Tuning an antibody against a DUF995 protein

The target is a DUF995 domain-containing protein from the bacterial family Paracoccaceae, and the sequence used here may be just one domain of it. The binding site is a set of strands and a short glycine loop, where positively charged side chains mix with hydrophobic ones.

The target sequence: MRIVTEADFREHVVDRRAVGRNGDWNLSRSNGRLQGIYGGRQFKGMWRWSNVNWCRKGTLGGAMVDDCWRLEIDGGKLRVAPAKGGNTYTYRLN

The starting binder, an antibody Fv with heavy and light variable domains: VH: EVHLQQSGPELVKPGASVKMSCKTSGYTSTFSIFHWMKQSHGKSLEWIGGIDNLDGDATYNQKFKVRATLTVGRSSSTAYMDLRSLTSEDSAVYYCVRLDVLEPEGNRVWGAGTTVTVSS VL: DIVLTQSPGSLTVSLGQRATISCRASESLYLFGNDYLHWYQQKPGQSPKLLIYRASNLNFGIPARFNGSGSGTDFALTINPVEADDVATYFCQQTLDVQMTFGGGTKLEIK

The two are predicted to dock like this:
Amino acid sequence: MRIVTEADFREHVVDRRAVGRNGDWNLSRSNGRLQGIYGGRQFKGMWRWSNVNWCRKGTLGGAMVDDCWRLEIDGGKLRVAPAKGGNTYTYRLN
Amino acid sequence: EVHLQQSGPELVKPGASVKMSCKTSGYTSTFSIFHWMKQSHGKSLEWIGGIDNLDGDATYNQKFKVRATLTVGRSSSTAYMDLRSLTSEDSAVYYCVRLDVLEPEGNRVWGAGTTVTVSS
Amino acid sequence: DIVLTQSPGSLTVSLGQRATISCRASESLYLFGNDYLHWYQQKPGQSPKLLIYRASNLNFGIPARFNGSGSGTDFALTINPVEADDVATYFCQQTLDVQMTFGGGTKLEIK
């Protein structure tokens, strides 16, 4: 199921830890905070919903990032892919 | 417009401690990181550490971790660095740099620096 | 730590000519479509001034004669044409890692 609305994202993903490979994880909070580990780097910042995409803005390690991702959910699995194309990542929602 | 006001110059003896301040003036968001940089005369800059203004979480360069403590006064929009056990090698200009997490990276604001002189 | 190596250590050019400063990183600075390498100008007694962010983006208020280029591990700052006001020391900085680091600096002089 493609997640295309903020309402669906809030229902299925918000406040659930998404756990990936090699110690990676992320957590989108109801107040808009986003934290986690992406590729071994600590993220601190915010998420927002924009059009049909989940977007994040903040620091990843020392880098400032601002990018948007397409989301799909299938059971307890969350797949994320860059809105502009690229590698897909899979997380298990707890 | 956002400006950073750093505390005045310090002349201290070896073994002393110094506590520097970096006060933000102008309109600011609540989500920022203060970075501290050291520059010895005629040399490049070294990153000392950074502190999240919102939750007070600090990260340090291992070179400085034992002797440096970063704190923030959230209500006063002021960052502090306490540097302990000073030697002549600590004589430098210390800059604070404020990063607003939600602003473009080009909007980093630098303080004018605090000069520390450690003399016997 | 990511090591940044600048060259040359000093550079002397005539007014109106081109100056090129190199910065080489010990590992790639590329992440999600960007290279996290920045260029600063510093004049004596002043704090560093950001010229170029993320390899090639001209900071607000910086003249177009400053140009940043490169990707991955190899980067350059080009000043063309060089003007008298450009006498300064130039530093590259990486912010890919939270342990951010700086190049050793390049002094630019006018002959």
């Amino acid at each position: 199921m493609r997640i295309v609305t903020e309402a669906d994202f809030r229902e299925h993903v918000v406040d659930r830890r998404a756990v990936g490979r090699n110690g990676d994880w992320n957590l989108s909070r109801s107040n808009g905070r986003l934290q986690g580990i992406y590729g071994g780097r600590q993220f601190k910042g915010m998420w927002r919903w924009s059009n049909v995409n989940w977007c994040r803005k903040g620091t990843l390690g020392g880098a400032m990032v601002d990018d948007c991702w397409r989301l799909e959910i299938d059971g307890g699995k969350l797949r994320v892919a860059p809105a502009k194309g690229g590698n897909t990542y899979t997380y298990r929602l707890n | 417009e956002v400006h950073l006001q750093q505390s005045g110059p310090e002349l201290v003896k070896p073994g002393a401690s110094v506590k520097m301040s970096c006060k933000t003036s102008g309109y600011t968001s609540t989500f920022s990181i203060f970075h501290w940089m050291k520059q010895s005369h005629g040399k490049s800059l070294e990153w000392i550490g950074g502190i999240d203004n919102l939750d007070g979480d600090a990260t340090y360069n291992q070179k400085f971790k034992v002797r440096a403590t970063l704190t923030v006064g959230r209500s006063s929009s002021t960052a502090y660095m306490d540097l302990r056990s000073l030697t002549s090698e600590d004589s430098a200009v210390y800059y604070c740099v404020r990063l607003d997490v939600l602003e473009p990276e080009g909007n980093r604001v630098w303080g004018a620096g605090t000069t520390v002189t450690v003399s016997s | 730590d990511i090591v940044l190596t600048q060259s040359p250590g000093s550079l002397t050019v005539s007014l109106g000519q081109r100056a090129t400063i190199s910065c080489r990183a010990s590992e790639s600075l590329y992440l999600f479509g960007n290279d996290y390498l920045h260029w600063y100008q510093q004049k004596p007694g002043q704090s560093p001034k950001l010229l170029i962010y993320r390899a090639s983006n001209l900071n607000f208020g910086i003249p177009a004669r400053f140009n940043g280029s490169g990707s991955g591990t190899d980067f350059a700052l080009t000043i063309n044409p060089v003007e008298a006001d450009d006498v300064a020391t130039y530093f590259c900085q990486q912010t890919l890692d939270v342990q951010m680091t700086f190049g050793g600096g390049t002094k630019l002089e006018i002959k």

Numbering runs sequentially along each chain, without an antibody numbering scheme. Every structure and outcome here is a prediction model's best guess, and none has been measured. Each round mutates the best design so far, called the template, and is compared with it.

What happens when heavy Asn53 goes to Thr and heavy Leu99 to Ser? The pair scores above the starting design and becomes the template. Position 53, in CDR-H2, has no stable contact with the target either way. In CDR-H3, the small serine gives up the leucine's contact with target Met64, but heavy Pro104 now settles against target Thr59 and Met64, and heavy Val101 meets target Lys44.

A salt bridge from heavy Asp55 to target Lys44 is lost, as is a backbone hydrogen bond from light Thr95 to target Ala63. The smaller residue may let CDR-H3 seat itself better, though neither mutation is tested alone.

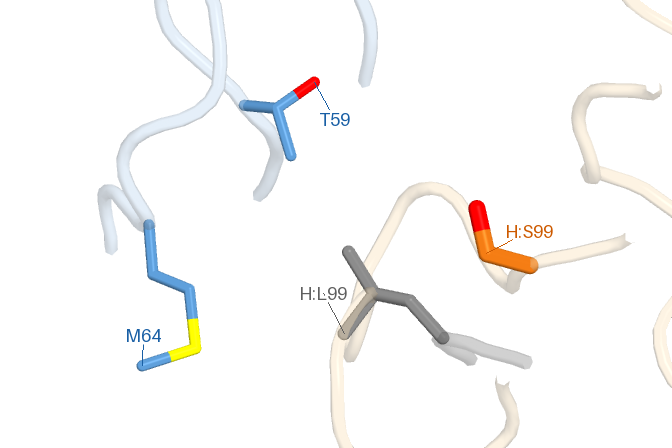
Heavy Leu99 to Ser, with the old side chain in gray, the new one in orange, and target Thr59 and Met64 in blue. Only one of the repeated predictions is pictured each time, with dashes for its possible hydrogen bonds; the text goes by what most predictions agree on, which may be fewer bonds.

How about heavy Asp57 to Glu with light Leu96 to Arg? This scores far below the template. The aspartate, in CDR-H2, forms a salt bridge with target Lys44, and the leucine, in CDR-L3, shares a backbone hydrogen bond with target Gly62. The mutant cannot be placed reliably on the target, so its contacts are unknown. An added positive charge near target Arg41 is one plausible problem.

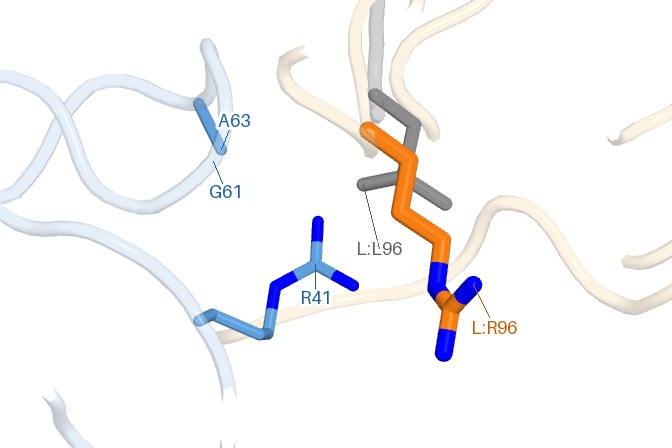
Light Leu96 to Arg, beside target Arg41, Gly61 and Ala63.

What comes of heavy Phe31 to Leu, light Leu96 to Asp and light Val98 to Ile? Together they are predicted to weaken binding sharply. In the template, the CDR-H1 phenylalanine lies across target Lys44, Gly45 and Met46, while the two light residues meet the target's loop at Gly61 and Gly62. No trustworthy complex emerges for the mutant. Glycine leaves the backbone exposed for a flat ring to cover, so losing the ring may contribute.

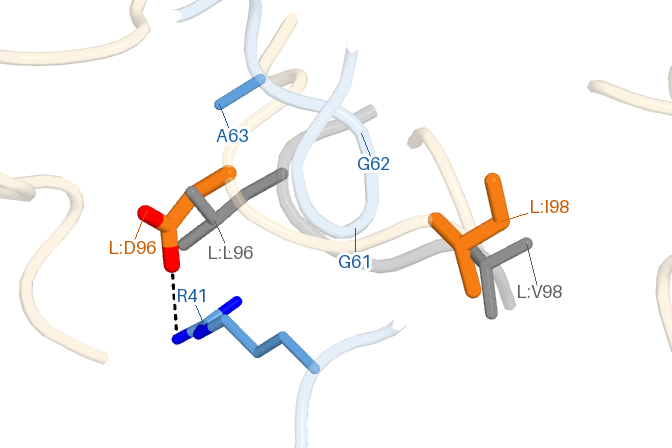
Light Leu96 to Asp and Val98 to Ile, with target Arg41, Gly61, Gly62 and Ala63.

And light Arg54 to Ser with light Asp97 to Asn? The result falls far below the template, with no dependable binding arrangement. Before the change, the CDR-L2 arginine rests against target Met64 and the CDR-L3 aspartate only grazes target Gly62. Both mutations remove a charge, but these modest contacts do not explain so large a drop.

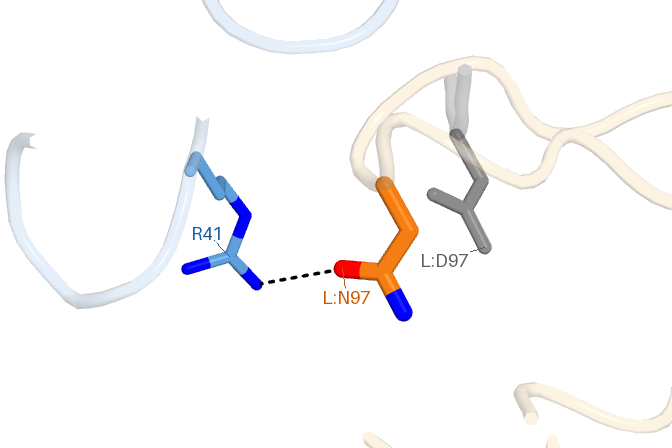
Light Asp97 to Asn, near target Arg41.

What if heavy Phe31 goes to Trp, light Phe32 to Leu and light Val98 to Phe? This combination is predicted to strengthen binding, and all three mutations enter the template. The broader tryptophan ring still covers target Lys44, Gly45 and Met46 and also reaches Arg33, whose positive charge suits an aromatic face. Light Phe98 sits on target Gly61, as the valine did. In CDR-L1, light Leu32 keeps target Val65 but lets go of Leu60.

Other contacts shift too. Heavy Val101 gains backbone hydrogen bonding to target Thr59 as heavy Pro104 leaves that residue, heavy Leu102 trades target Lys57 for Gly45, and heavy Leu54 eases off target Arg33. Larger rings over glycines and a better anchored CDR-H3 could both be helping.

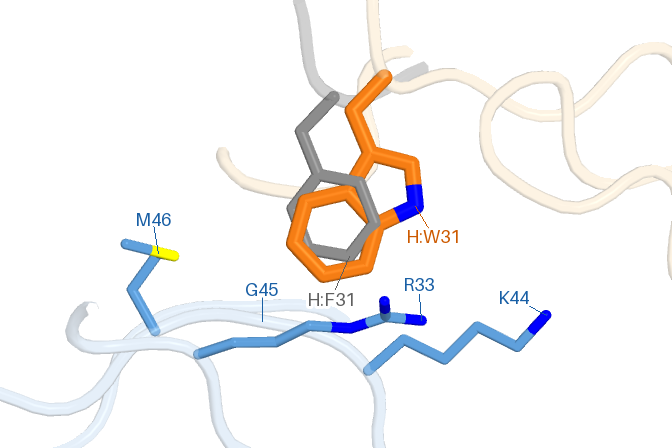
Heavy Phe31 to Trp, with target Arg33, Lys44, Gly45 and Met46.

Where do heavy Asp55 to Leu and heavy Leu102 to Tyr lead? They score far below the new template. The tyrosine extends the leucine's footprint on target Gly45 and Met46 to include Lys57 and Gly58. Position 55, however, exchanges a salt bridge with target Arg33 for faint contact with Arg33 and Gln35. The lost charge pair may outweigh the extra surface, or the tyrosine may simply fit awkwardly.

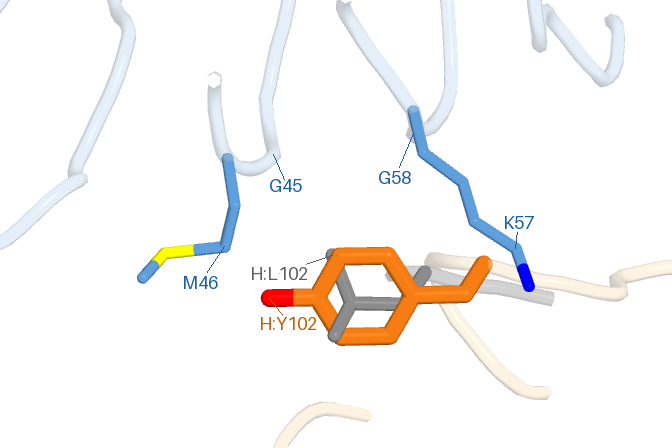
Heavy Leu102 to Tyr, among target Gly45, Met46, Lys57 and Gly58.

What is the effect of heavy Trp31 to Phe, heavy Asp100 to Asn and light Phe98 to Val? Predicted binding weakens greatly. The smaller ring at heavy 31 keeps target Lys44 and Gly45 but loses Arg33 and Met46, while light 98 stays on target Gly61. Heavy 100 goes from brushing target Thr59 to brushing Met64.

Heavy Val101 also loses its contact with target Lys44 and its hydrogen bonds to Thr59. New backbone bonds, from heavy Leu102 to target Lys57 and from light Leu96 to target Arg41, apparently do not compensate.

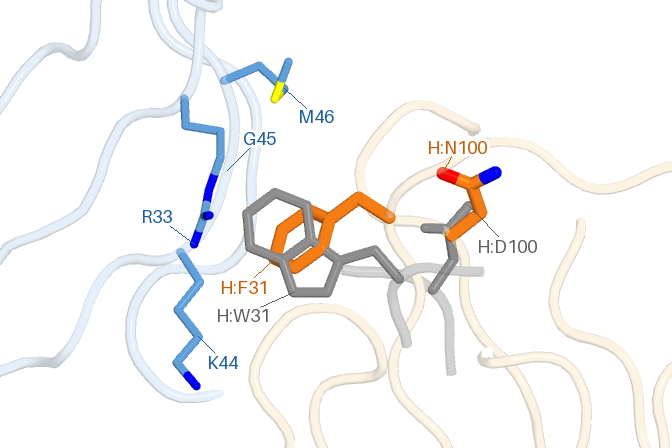
Heavy Trp31 to Phe and Asp100 to Asn, with target Arg33, Lys44, Gly45 and Met46.

How does the design respond to heavy Leu102 to Gln and light Asp97 to Trp? It scores far below the template, and its position on the target becomes uncertain. The leucine offered a hydrophobic surface to target Gly45 and Met46, and in this template the aspartate forms a salt bridge with target Arg41. Making the first polar and the second bulky and neutral could spoil either match.

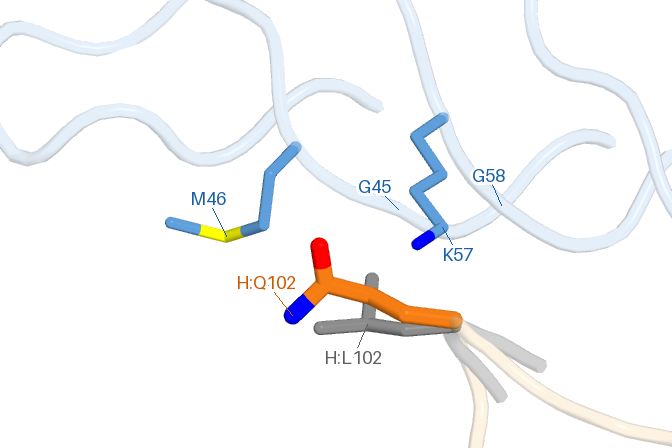
Heavy Leu102 to Gln, near target Gly45, Met46, Lys57 and Gly58.

What about light Leu96 to Val and light Asp97 to Gln? This round scores about level with the template, which stays in place. The leucine's packing against target Arg41 and backbone bond with Gly62 give way to a backbone bond from the valine to Arg41. The glutamine loses the salt bridge and only skims target Arg41, Gly61 and Gly62. New packing may offset these losses, since light Leu31 meets target Arg41 and Leu60, and heavy Leu54 meets target Arg33.

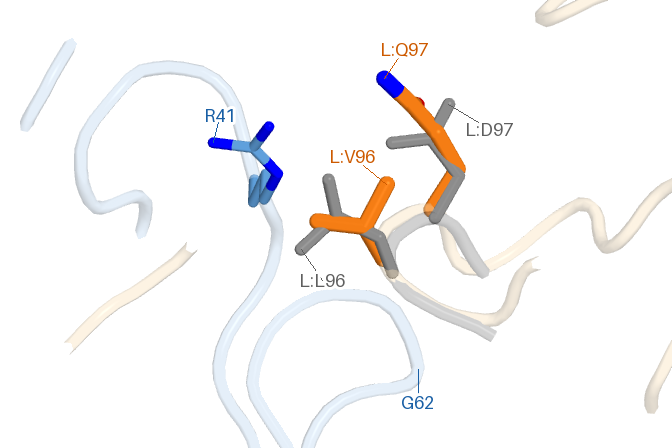
Light Leu96 to Val and Asp97 to Gln, beside target Arg41 and Gly62.

What follows from heavy Leu54 to Glu and light Met100 to Trp? The design scores above the template, and both mutations are carried forward. Where the CDR-H2 leucine hardly reached target Arg33, the negatively charged glutamate forms a salt bridge with it. Light 100, in CDR-L3, has no lasting target contact as either residue. The salt bridge is the visible explanation, but an indirect contribution from the tryptophan remains possible.

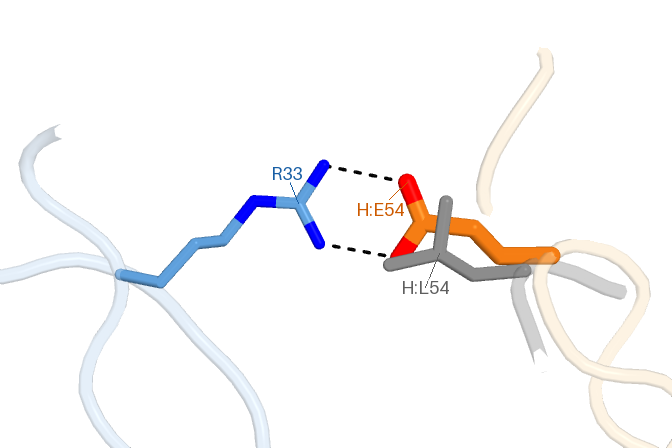
Heavy Leu54 to Glu, with target Arg33.

How do light Leu96 to Ser and light Asp97 to Glu fare? They are predicted to weaken binding by a wide margin. The serine's backbone bonds to target Arg41, replacing the leucine's packing there and its bond with Gly62. The glutamate keeps the negative charge yet loses the Arg41 salt bridge, merely brushing target Gly61 and Gly62. Valine and glutamine lost much the same contacts at little cost, so perhaps a hydrophobic side chain at light 96 makes the difference.

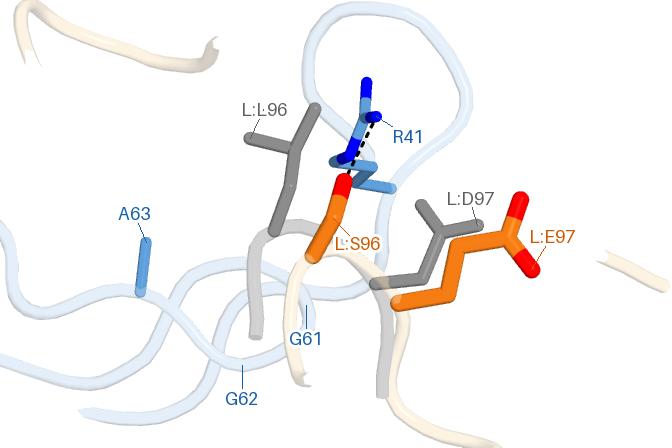
Light Leu96 to Ser and Asp97 to Glu, near target Arg41, Gly61, Gly62 and Ala63.

What happens in CDR-L1 with light Leu31 to Glu and light Leu32 to Val? The pair scores below the template. The glutamate leaves target Leu60 and forms a salt bridge with target Arg41, while light Asp97 loses its own bridge to that arginine. The shorter valine no longer holds target Val65. Although heavy Asp52 and Asp57 gain contacts with target Lys44, the light chain seems to have given up hydrophobic packing just to move a salt bridge.

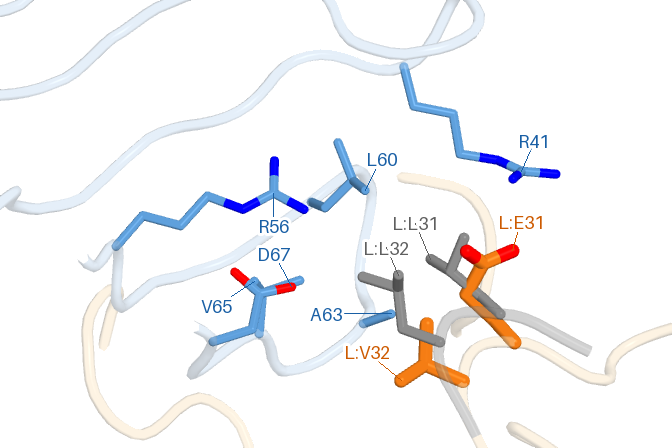
Light Leu31 to Glu and Leu32 to Val, with target residues including Arg41, Leu60 and Val65.

And heavy Glu54 to Leu with heavy Arg108 to Tyr? The design lands far below the template. Leucine cannot keep the salt bridge with target Arg33 and makes only glancing contact. In CDR-H3, the tyrosine just reaches target Gly62, whereas the arginine had no regular partner. This supports an acid at heavy 54, though the second mutation may share the blame.

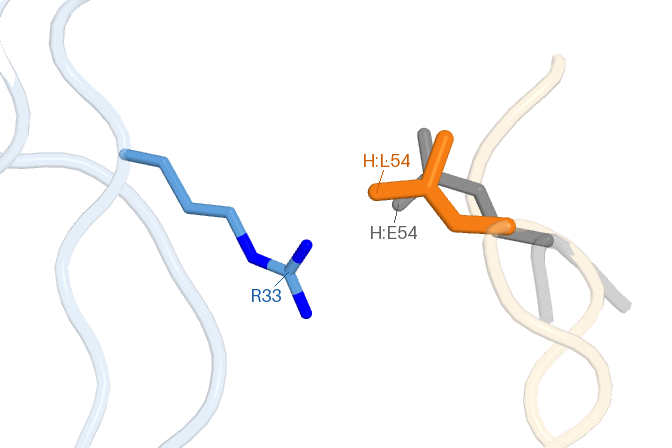
Heavy Glu54 to Leu, beside target Arg33.

What do heavy Trp31 to Phe and light Phe98 to Val do when heavy Asp100 is left alone? They are predicted to weaken binding substantially. The direct contacts hardly explain it, since the phenylalanine covers target Arg33, Lys44 and Gly45 and even adds Met46, and the valine remains on target Gly61.

Elsewhere, heavy Glu54 loses its bridge to target Arg33, and heavy Val101 again loses its hydrogen bonds to target Thr59. Heavy Asp52 and Asp57 gain bridges to target Arg33 and Lys57's fellow lysine, Lys44, respectively, without rescuing the design. The Thr59 bonds appeared with the two larger aromatics and vanish both times they are reverted, suggesting that one or both help position CDR-H3.

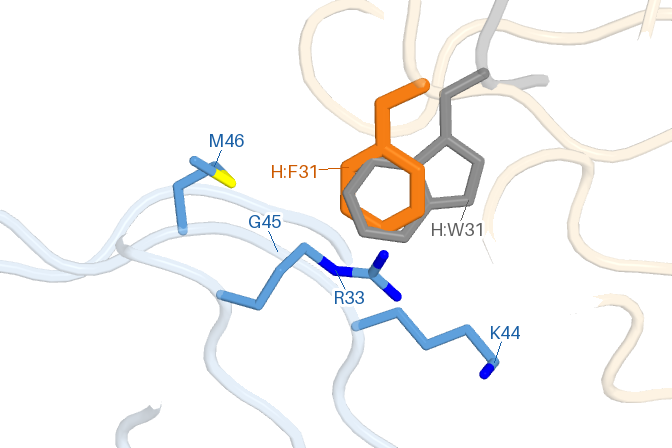
Heavy Trp31 to Phe, over target Arg33, Lys44, Gly45 and Met46.

How does heavy Trp31 to Leu combine with light Arg54 to Phe? The combination scores far below the template. The leucine touches target Arg33, Gly45 and Met46 but loses Lys44, while the phenylalanine presses on target Met64, which the arginine only grazed. Heavy Asp52, Asp55 and Asp57 gain polar contacts, but light Thr95 loses the backbone bond to target Ala63 that it has in this template. The missing flat ring is a likely cause, though it is not isolated.

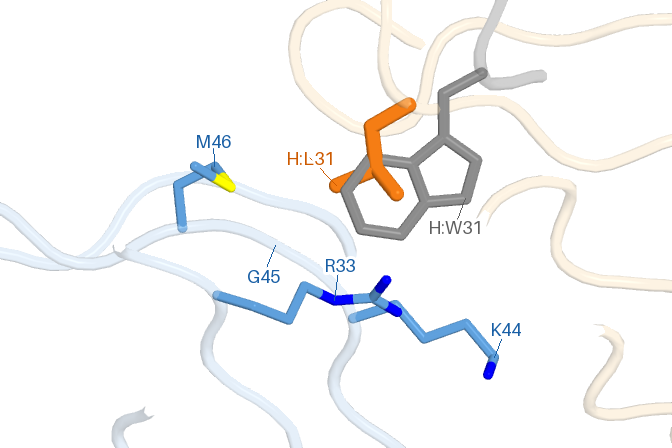
Heavy Trp31 to Leu, with target Arg33, Lys44, Gly45 and Met46.

The best design is therefore the template from the tenth round. It carries heavy Phe31 to Trp, Asn53 to Thr, Leu54 to Glu and Leu99 to Ser, plus light Phe32 to Leu, Val98 to Phe and Met100 to Trp. It scores far above the start, and its interface is predicted with confidence.

Its sequence: VH: EVHLQQSGPELVKPGASVKMSCKTSGYTSTWSIFHWMKQSHGKSLEWIGGIDTEDGDATYNQKFKVRATLTVGRSSSTAYMDLRSLTSEDSAVYYCVRSDVLEPEGNRVWGAGTTVTVSS VL: DIVLTQSPGSLTVSLGQRATISCRASESLYLLGNDYLHWYQQKPGQSPKLLIYRASNLNFGIPARFNGSGSGTDFALTINPVEADDVATYFCQQTLDFQWTFGGGTKLEIK

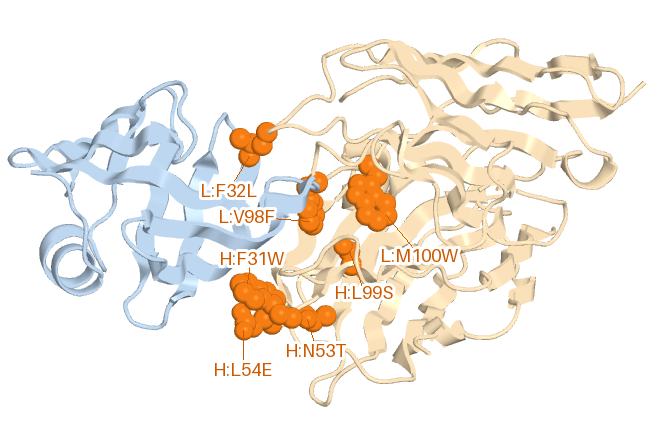
The whole final complex, with the target in pale blue, the binder in pale orange and the side chains that differ from the start as orange spheres.

For this target, the predictions favor broad aromatic rings over its glycines: tryptophan at heavy 31, across target Arg33, Lys44 and Gly45, together with phenylalanine at light 98, on target Gly61. They also favor well-placed acids, with heavy Glu54, Asp52 and Glu103 facing target Arg33, Lys44 and Lys57, respectively. Light Asp97 pairs with target Arg41, though that bridge appears replaceable.

Hydrophobic side chains are preferred at heavy 102, against target Gly45 and Met46, and at light 31, 32 and 96, against target Leu60, Val65 and Arg41. Heavy Pro104 and light Tyr36 cover target Met64, and hydrogen bonds from heavy Val101 and light Tyr36, Thr95 and Leu96 hold the target's backbone between Thr59 and Met64.

Because the mutations came in groups, each preference is an inference. With that caveat, the predictions argue against shrinking the aromatic pair, removing the acids that face target Arg33, putting polar or charged residues at light 96, or accepting new salt bridges at the cost of hydrophobic packing and backbone hydrogen bonds.